# Designing a minibinder for a Schistocerca Nek8-like kinase

The target is the serine/threonine-protein kinase Nek8-like isoform X2 from Schistocerca, possibly just one domain of it.

Target sequence: MECYREIRVVGRGSFGAVHLCERRSDGQQVVVKRVSISQMTDSELEASCTEVRVLSMVQHPLVVRYLDSVVQDEALHIVMEYLPGGTLRDFLRARDGRLLPQQDVVTWASQLVLALYHIHSLNVLHRDITSSNILLTANHRCLKIGDFGISKILARL

Starting binder: QLSSEEAKEKIKELIDKGPEAVLEKRKENGDDDDDDEEDEKEIKALYEEVEELADYLFSFMKN

A model of the two together, with the target as the first chain:
Amino acid sequence: MECYREIRVVGRGSFGAVHLCERRSDGQQVVVKRVSISQMTDSELEASCTEVRVLSMVQHPLVVRYLDSVVQDEALHIVMEYLPGGTLRDFLRARDGRLLPQQDVVTWASQLVLALYHIHSLNVLHRDITSSNILLTANHRCLKIGDFGISKILARL
Amino acid sequence: QLSSEEAKEKIKELIDKGPEAVLEKRKENGDDDDDDEEDEKEIKALYEEVEELADYLFSFMKN
């Protein structure tokens, strides 16, 4: 993880903290999820790495991009793209009841369906499809399916 | 321009067709097997969740 400079914690899950980082080689912002593996058997660790590799095969403009994974310091580090728009849930809650133009809502709904068609056609099922698992780009024009799929797969161990 | 109800119905139609479209795509990729009925049932359940999320989004839409 020496290739990354930590900026701040941006979230926490059942598996641990999520950090916003900067890749030193080009300054790109990324999200790093750290999952402790110290209590895993060798079989469980191999299964986790295999499942992360399966998720790396999901390539679509409307899916949060997997970038890398590294085992270091008794932890699996999963590197993914950063979406500064945050979750759809937080965005909608921050509206405090204010409605959105039809075009924005219809665009997001269409993007959601297209992204899910792609994911499901690759036999990636069992995702929890909620507004907290949907992320927005900085300008809020695009949504992307978030990283919950990786967390869900890891939690099944 | 579509009315809000017409826009909702178009999105719901896409969601309703989702399970069939996914299963057809899988057959083109050679994933056909004897468990198609269980796969179809699971996929249909996932698209019910998609419809619930879409309905939630529509609750924020101006008419």

All structures and binding outcomes here are computer predictions rather than measurements.

## The paired helices and the tail

What does Ile11Leu/Ile43Val/Glu49Met do to the starting binder? Ile11 rests on target Ala109 and Ser110, Ile43 grazes target Leu125, and Glu49 lies near the like-charged target Asp128.

Predicted binding is far weaker, so the start remains the working design. Leu11 keeps the same partners, Val43 loses touch, and Met49 only brushes target Arg127 and Ile129. Hydrogen bonds to target His120 and Asn123 disappear elsewhere, perhaps outweighing any relief of charge repulsion.

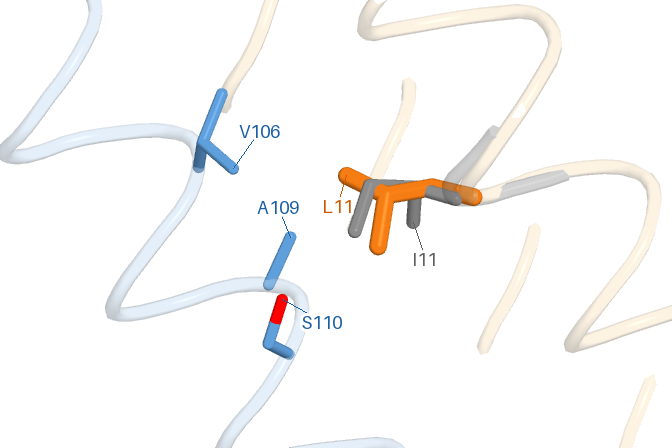
Ile11Leu beside target Val106, Ala109 and Ser110, with the old side chain gray, the new one orange and target residues blue. These views use one predicted model apiece and draw its polar contacts as dashes; the text follows the consensus of the predictions, so the two can differ.

How does Val22Ile/Lys62Gln fare? Val22, in the first helix, meets target His120; Lys62, in the tail, lies against target Leu99 and Leu100.

This variant is predicted to be neutral and is not kept. Both positions retain their contacts, including a backbone hydrogen bond to target Leu100 that probably depends little on the side chain.

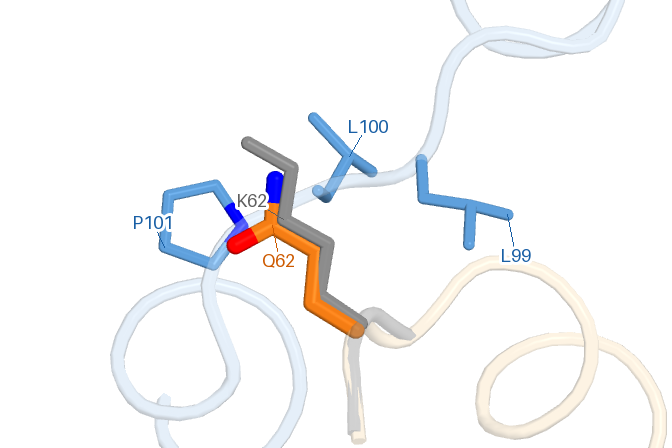
Lys62Gln with target Leu99, Leu100 and Pro101.

What follows from Ile11Phe/Leu14His/Met61Gln? Ile11 touches target Ala109 and Ser110, the Leu14 backbone hydrogen-bonds to target Tyr117, and Met61 contacts target Gln102 and Val105.

The predicted effect is strongly negative. No reliable bound arrangement emerges, so crowding at position 11 and unwelcome polarity at the others are only conjectures.

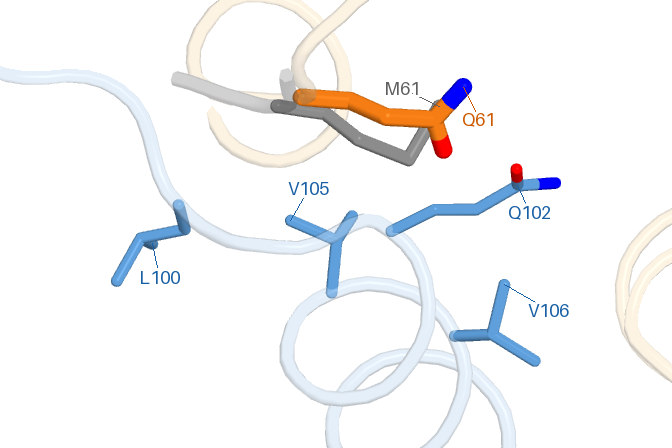
Met61Gln with target Leu100, Gln102, Val105 and Val106.

What about Ile15Met/Phe60Tyr/Met61Arg? Ile15 sits on target Val113, Phe60 on target Leu92, and Met61 on target Gln102 and Val105.

The variant scores far below the working design. Its placement is uncertain, but a new hydroxyl and charge may suit this mostly hydrophobic patch poorly.

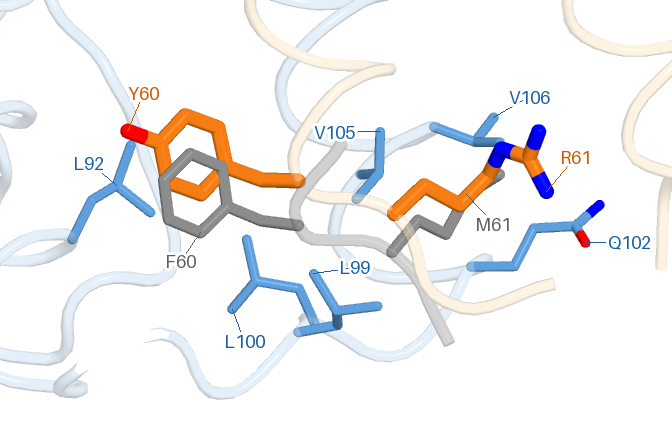
Phe60Tyr/Met61Arg near target Leu92, Leu100, Gln102 and Val105.

How does the second helix respond to Tyr47Val/Phe58Met? Tyr47 contacts target Tyr117 and hydrogen-bonds to target His120, while Phe58 covers target Val105 and Ala109.

A much weaker binder is expected. The new contacts cannot be trusted, though removing both aromatic rings plausibly costs packing, and valine cannot supply the hydroxyl's hydrogen bond.

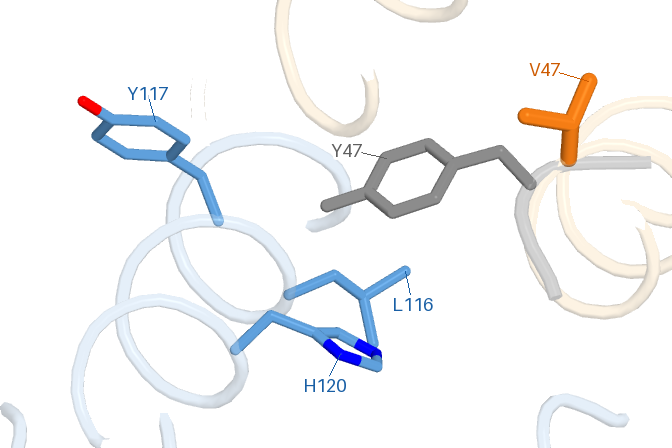
Tyr47Val with target Leu116, Tyr117 and His120.

What is the effect of Gly18Lys/Lys62Glu? Gly18, in the first helix, scarcely reaches target Tyr117, and Lys62 lies along target Leu99 and Leu100.

Predicted binding is stronger, and this becomes the working design. Lys18 lies across target Val113 and Tyr117, while Glu62 keeps the backbone bond and adds target Pro101. Lysine's long hydrocarbon stem may fill space that glycine leaves empty, although neither replacement is tested alone.

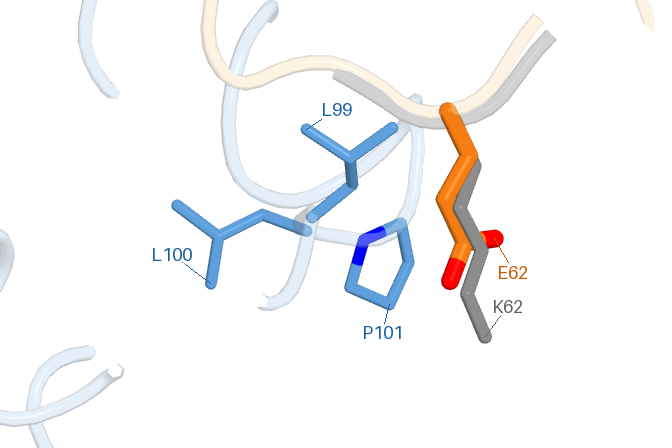
Lys62Glu with target Leu99, Leu100 and Pro101.

Where does Gln1Lys/Ile11Met/Leu14Val lead? Gln1 has no lasting partner, Ile11 now touches target Val106, Ala109 and Ser110, and Leu14 meets target Val113.

The combination is predicted to be strongly deleterious. Without a dependable complex the cause stays open, but reshaping these side chains may spoil the fit against the target helix.

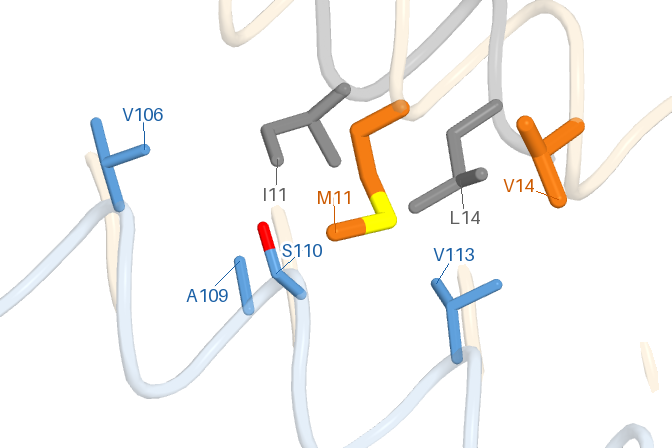
Ile11Met/Leu14Val facing target Val106, Ala109, Ser110 and Val113.

## The second helix and the target loop around Arg127

How does Glu49Gln/Leu53Met/Phe58Tyr compare? Glu49 now forms a salt bridge with target Arg127, Leu53 nestles among target Leu112, Ile129, Thr130 and Ile134, and Phe58 touches target Val105.

It scores far below the working design. The binder cannot be placed confidently; the missing charge or altered hydrophobic packing could be responsible.

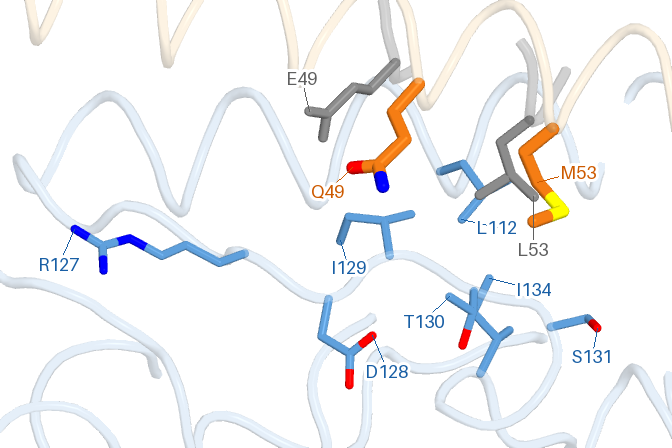
Glu49Gln/Leu53Met with target Leu112, Arg127, Asp128, Ile129 and Ile134.

What happens with Leu14Ile/Leu53His/Phe60Tyr? Leu14 contacts target Val113, Leu53 occupies the site beside target Leu112 and Ile134, and Phe60 covers target Leu92.

Predicted binding is much weaker. No trustworthy structure explains why, although polar histidine seems a poor match for those aliphatic neighbors.

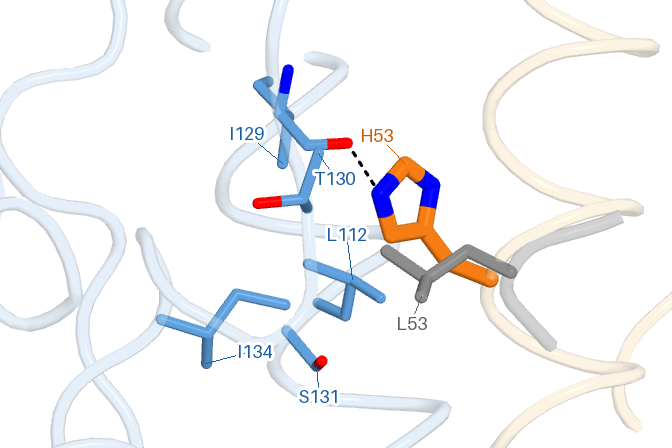
Leu53His among target Leu112, Ile129, Thr130, Ser131 and Ile134.

What does Leu46Asp/Glu49Arg/Val50Leu bring? Leu46 leans on target His120 and Arg127, Glu49 pairs with that arginine but sits near acidic target Asp128, and Val50 touches target Leu116.

The predicted effect is positive, and all three replacements enter the working design. Asp46 hydrogen-bonds to target His120 and the backbone of target His126 and Arg127. Arg49 also bonds to the Arg127 backbone, and Leu50 spans target Leu112, Val113 and Leu116. Satisfying the loop's polar groups, easing repulsion and extending hydrophobic packing may all contribute.

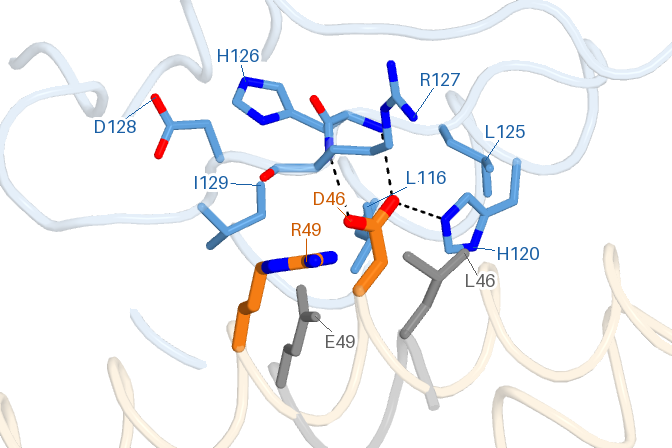
Leu46Asp/Glu49Arg beside target His120, His126, Arg127 and Asp128.

How does Ala7Asp/Glu42Val/Leu57Phe perform? Ala7 touches target Gln102, Glu42 contacts target Leu125 and forms a salt bridge with target Lys152, and Leu57 meets target Leu88 and Trp108.

This is expected to be a far weaker binder. Asp7 hydrogen-bonds to target Gln102 and Phe57 adds target Ala109 and Leu112, but Val42 loses the salt bridge. That loss, or crowding by the ring, may outweigh the added contacts.

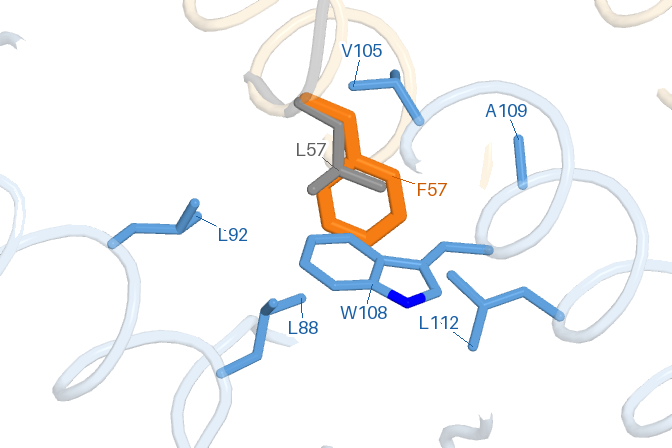
Leu57Phe among target Leu88, Trp108, Ala109 and Leu112.

## The binder's loops and helical face

What comes of Ser3Thr/Asp32Gly? Both sit in binder loops, where Ser3 grazes target Gln102 and Asp32 has no consistent partner.

Predicted binding is essentially unchanged, and the working design stays. Thr3 still grazes the glutamine and Gly32 only skims the target's C-terminal end, suggesting that both are peripheral.

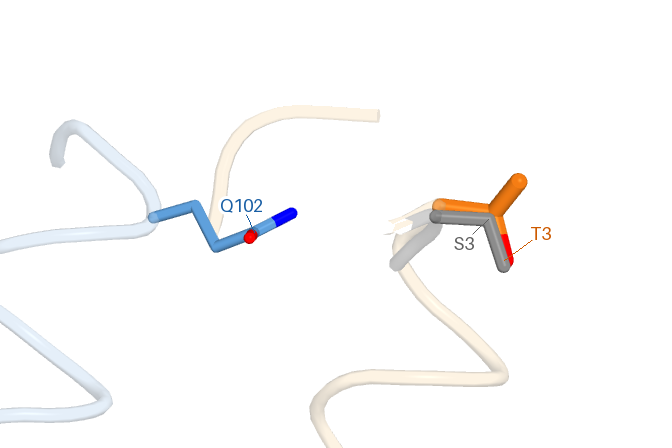
Ser3Thr beside target Gln102.

What results from Val22Ile/Asp46Leu/Arg49Glu? Val22 touches target Tyr117 and His120, while Asp46 and Arg49 hydrogen-bond to the target loop around Arg127.

The variant scores far below the working design. Ile22 keeps its partners, Leu46 packs without hydrogen bonds, and Glu49 hardly reaches target Ile129. Since Val22Ile appears earlier in a neutral variant, the loss probably comes from positions 46 and 49, and retaining Leu50 does not make up for it.

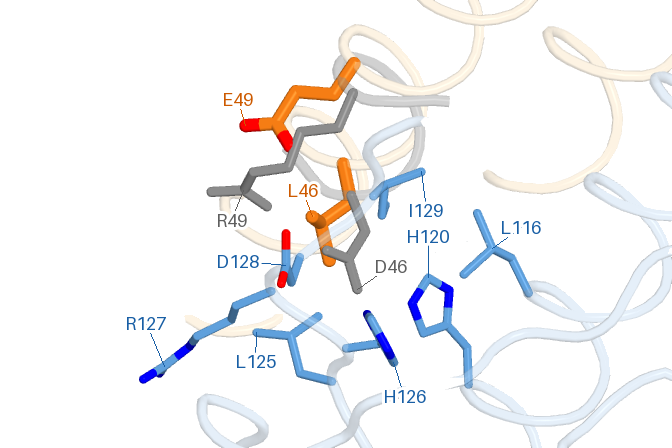
Asp46Leu/Arg49Glu with target His120, His126, Arg127 and Ile129.

What does Arg49Leu/Leu50Ile/Leu53Asn do? Arg49 bonds to the target Arg127 backbone, Leu50 covers target Leu112, Val113 and Leu116, and Leu53 contacts target Leu112, Thr130, Ser131 and Ile134.

The predicted effect is sharply negative. Leu49 packs without the hydrogen bond, Ile50 trades target Val113 for Ile129, and Asn53 leaves target Leu112 while bonding to the backbone of target Ile129 and Ser131. These new bonds apparently cannot repay what is lost.

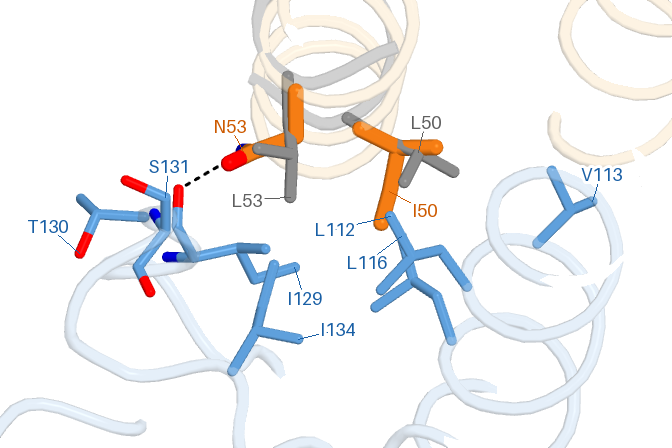
Leu50Ile/Leu53Asn near target Leu112, Val113, Ile129 and Ser131.

How does Leu53Ile/Phe60Tyr/Met61Phe turn out? Leu53 reaches target Leu112 and the nearby loop, Phe60 rests on target Leu92, and Met61 on target Gln102 and Val105.

It is predicted to be highly deleterious. Ile53 loses target Leu112 and Ser131 while gaining Ile129, and the new rings add target Leu100 and Val106. Isoleucine's different branching or extra bulk near the tail may disturb the fit.

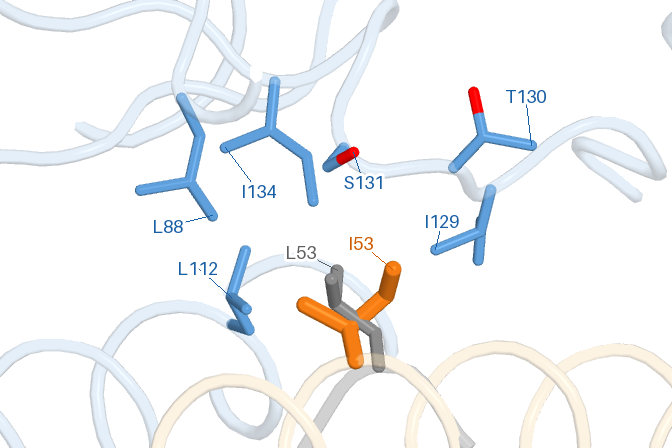
Leu53Ile with target Leu112, Ile129, Thr130, Ser131 and Ile134.

What about Ser4Arg/Arg49Met/Leu50Met? Ser4 brushes target Gln102, Arg49 holds the target Arg127 backbone, and Leu50 sits on target Leu112, Val113 and Leu116.

Predicted binding is weaker. Arg4 finds no stable partner, Met49 lies along the loop, and Met50 keeps leucine's contacts and adds target Ile129. The missing hydrogen bond at position 49 is a plausible cause.

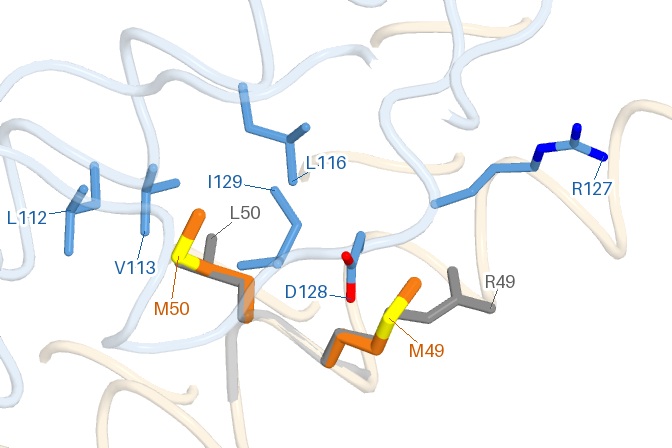
Arg49Met/Leu50Met beside target Leu112, Val113, Leu116, Arg127 and Ile129.

What is the effect of Ser4Lys/Pro19His/Met61Ala? Ser4 lightly touches target Gln102, Pro19 sits in the first helix without a steady target partner, and Met61 contacts target Gln102 and Val105.

The variant scores above the working design and takes its place. Lys4 and His19 gain no contacts, and Ala61 keeps only target Val105. These contacts do not explain the gain; removing proline might help the helix, which now also brings Leu14 against target Ser110 and Ala21 against target Tyr117.

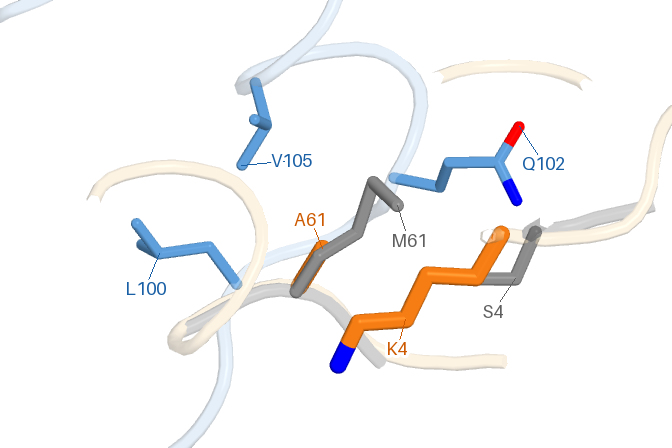
Ser4Lys/Met61Ala with target Leu100, Gln102 and Val105.

How does Ile15Leu/Asp46Met/Tyr47Phe fare? Ile15 rests on target Val113, Asp46 and Tyr47 both hydrogen-bond to target His120, and Asp46 also holds the target loop's backbone.

A weaker binder is expected, so the working design stays. Leu15 only skims the valine, Met46 packs without hydrogen bonds, and Phe47 loses steady contact. The polar groups probably matter, though looser packing may contribute.

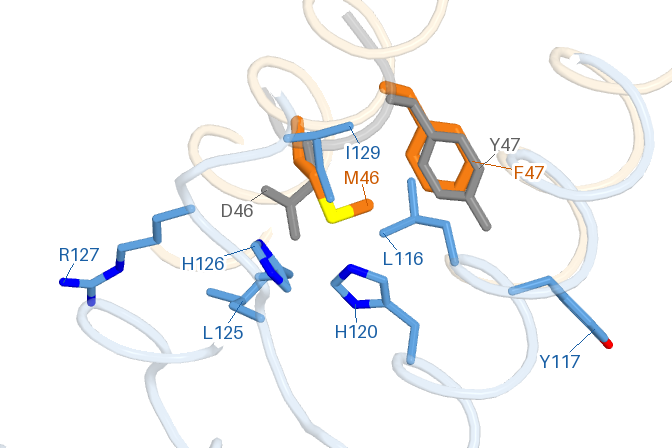
Asp46Met/Tyr47Phe near target Leu116, His120, His126 and Arg127.

## The whole interface

The best design overall carries Ser4Lys/Gly18Lys/Pro19His/Leu46Asp/Glu49Arg/Val50Leu/Met61Ala/Lys62Glu, and its predicted binding is far stronger than that of the start, with a confidently modelled interface.

Final binder: QLSKEEAKEKIKELIDKKHEAVLEKRKENGDDDDDDEEDEKEIKADYERLEELADYLFSFAEN

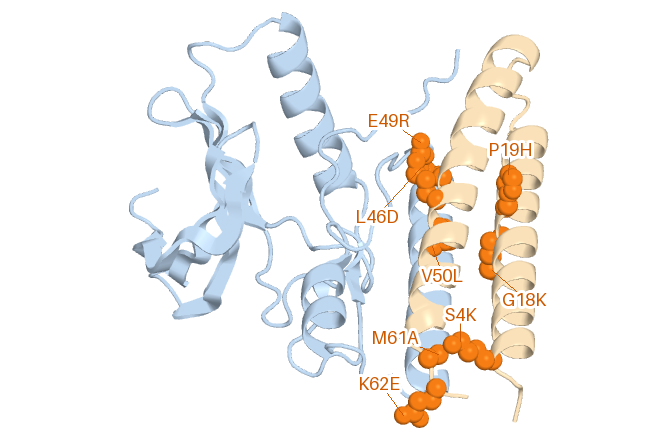
The final complex, with the target pale blue, the binder pale orange and side chains that differ from the start as orange spheres.

The predictions favor a hydrophobic face along the target helix from Val105 to Tyr117, supplied by binder Ile11, Leu14, Ile15, Leu50, Leu53, Leu57 and Phe58 and extended by the stem of Lys18. Around target His120 and Arg127 they favor hydrogen-bonding side chains, namely binder Asp46, Tyr47 and Arg49, with acidic Glu42 facing target Lys152. At the binder's C-terminal end, they favor Phe60 against target Leu92 and backbone bonds to target Leu100; alanine suffices at position 61, and position 62 accepts several long polar residues.

Because replacements always come in groups, the warnings are tentative. The predictions disfavor reshaping binder positions 11, 14 and 53, making 46 or 49 hydrophobic, and adding bulk or polarity at 57, 58, 60 and 61, even where this creates new contacts.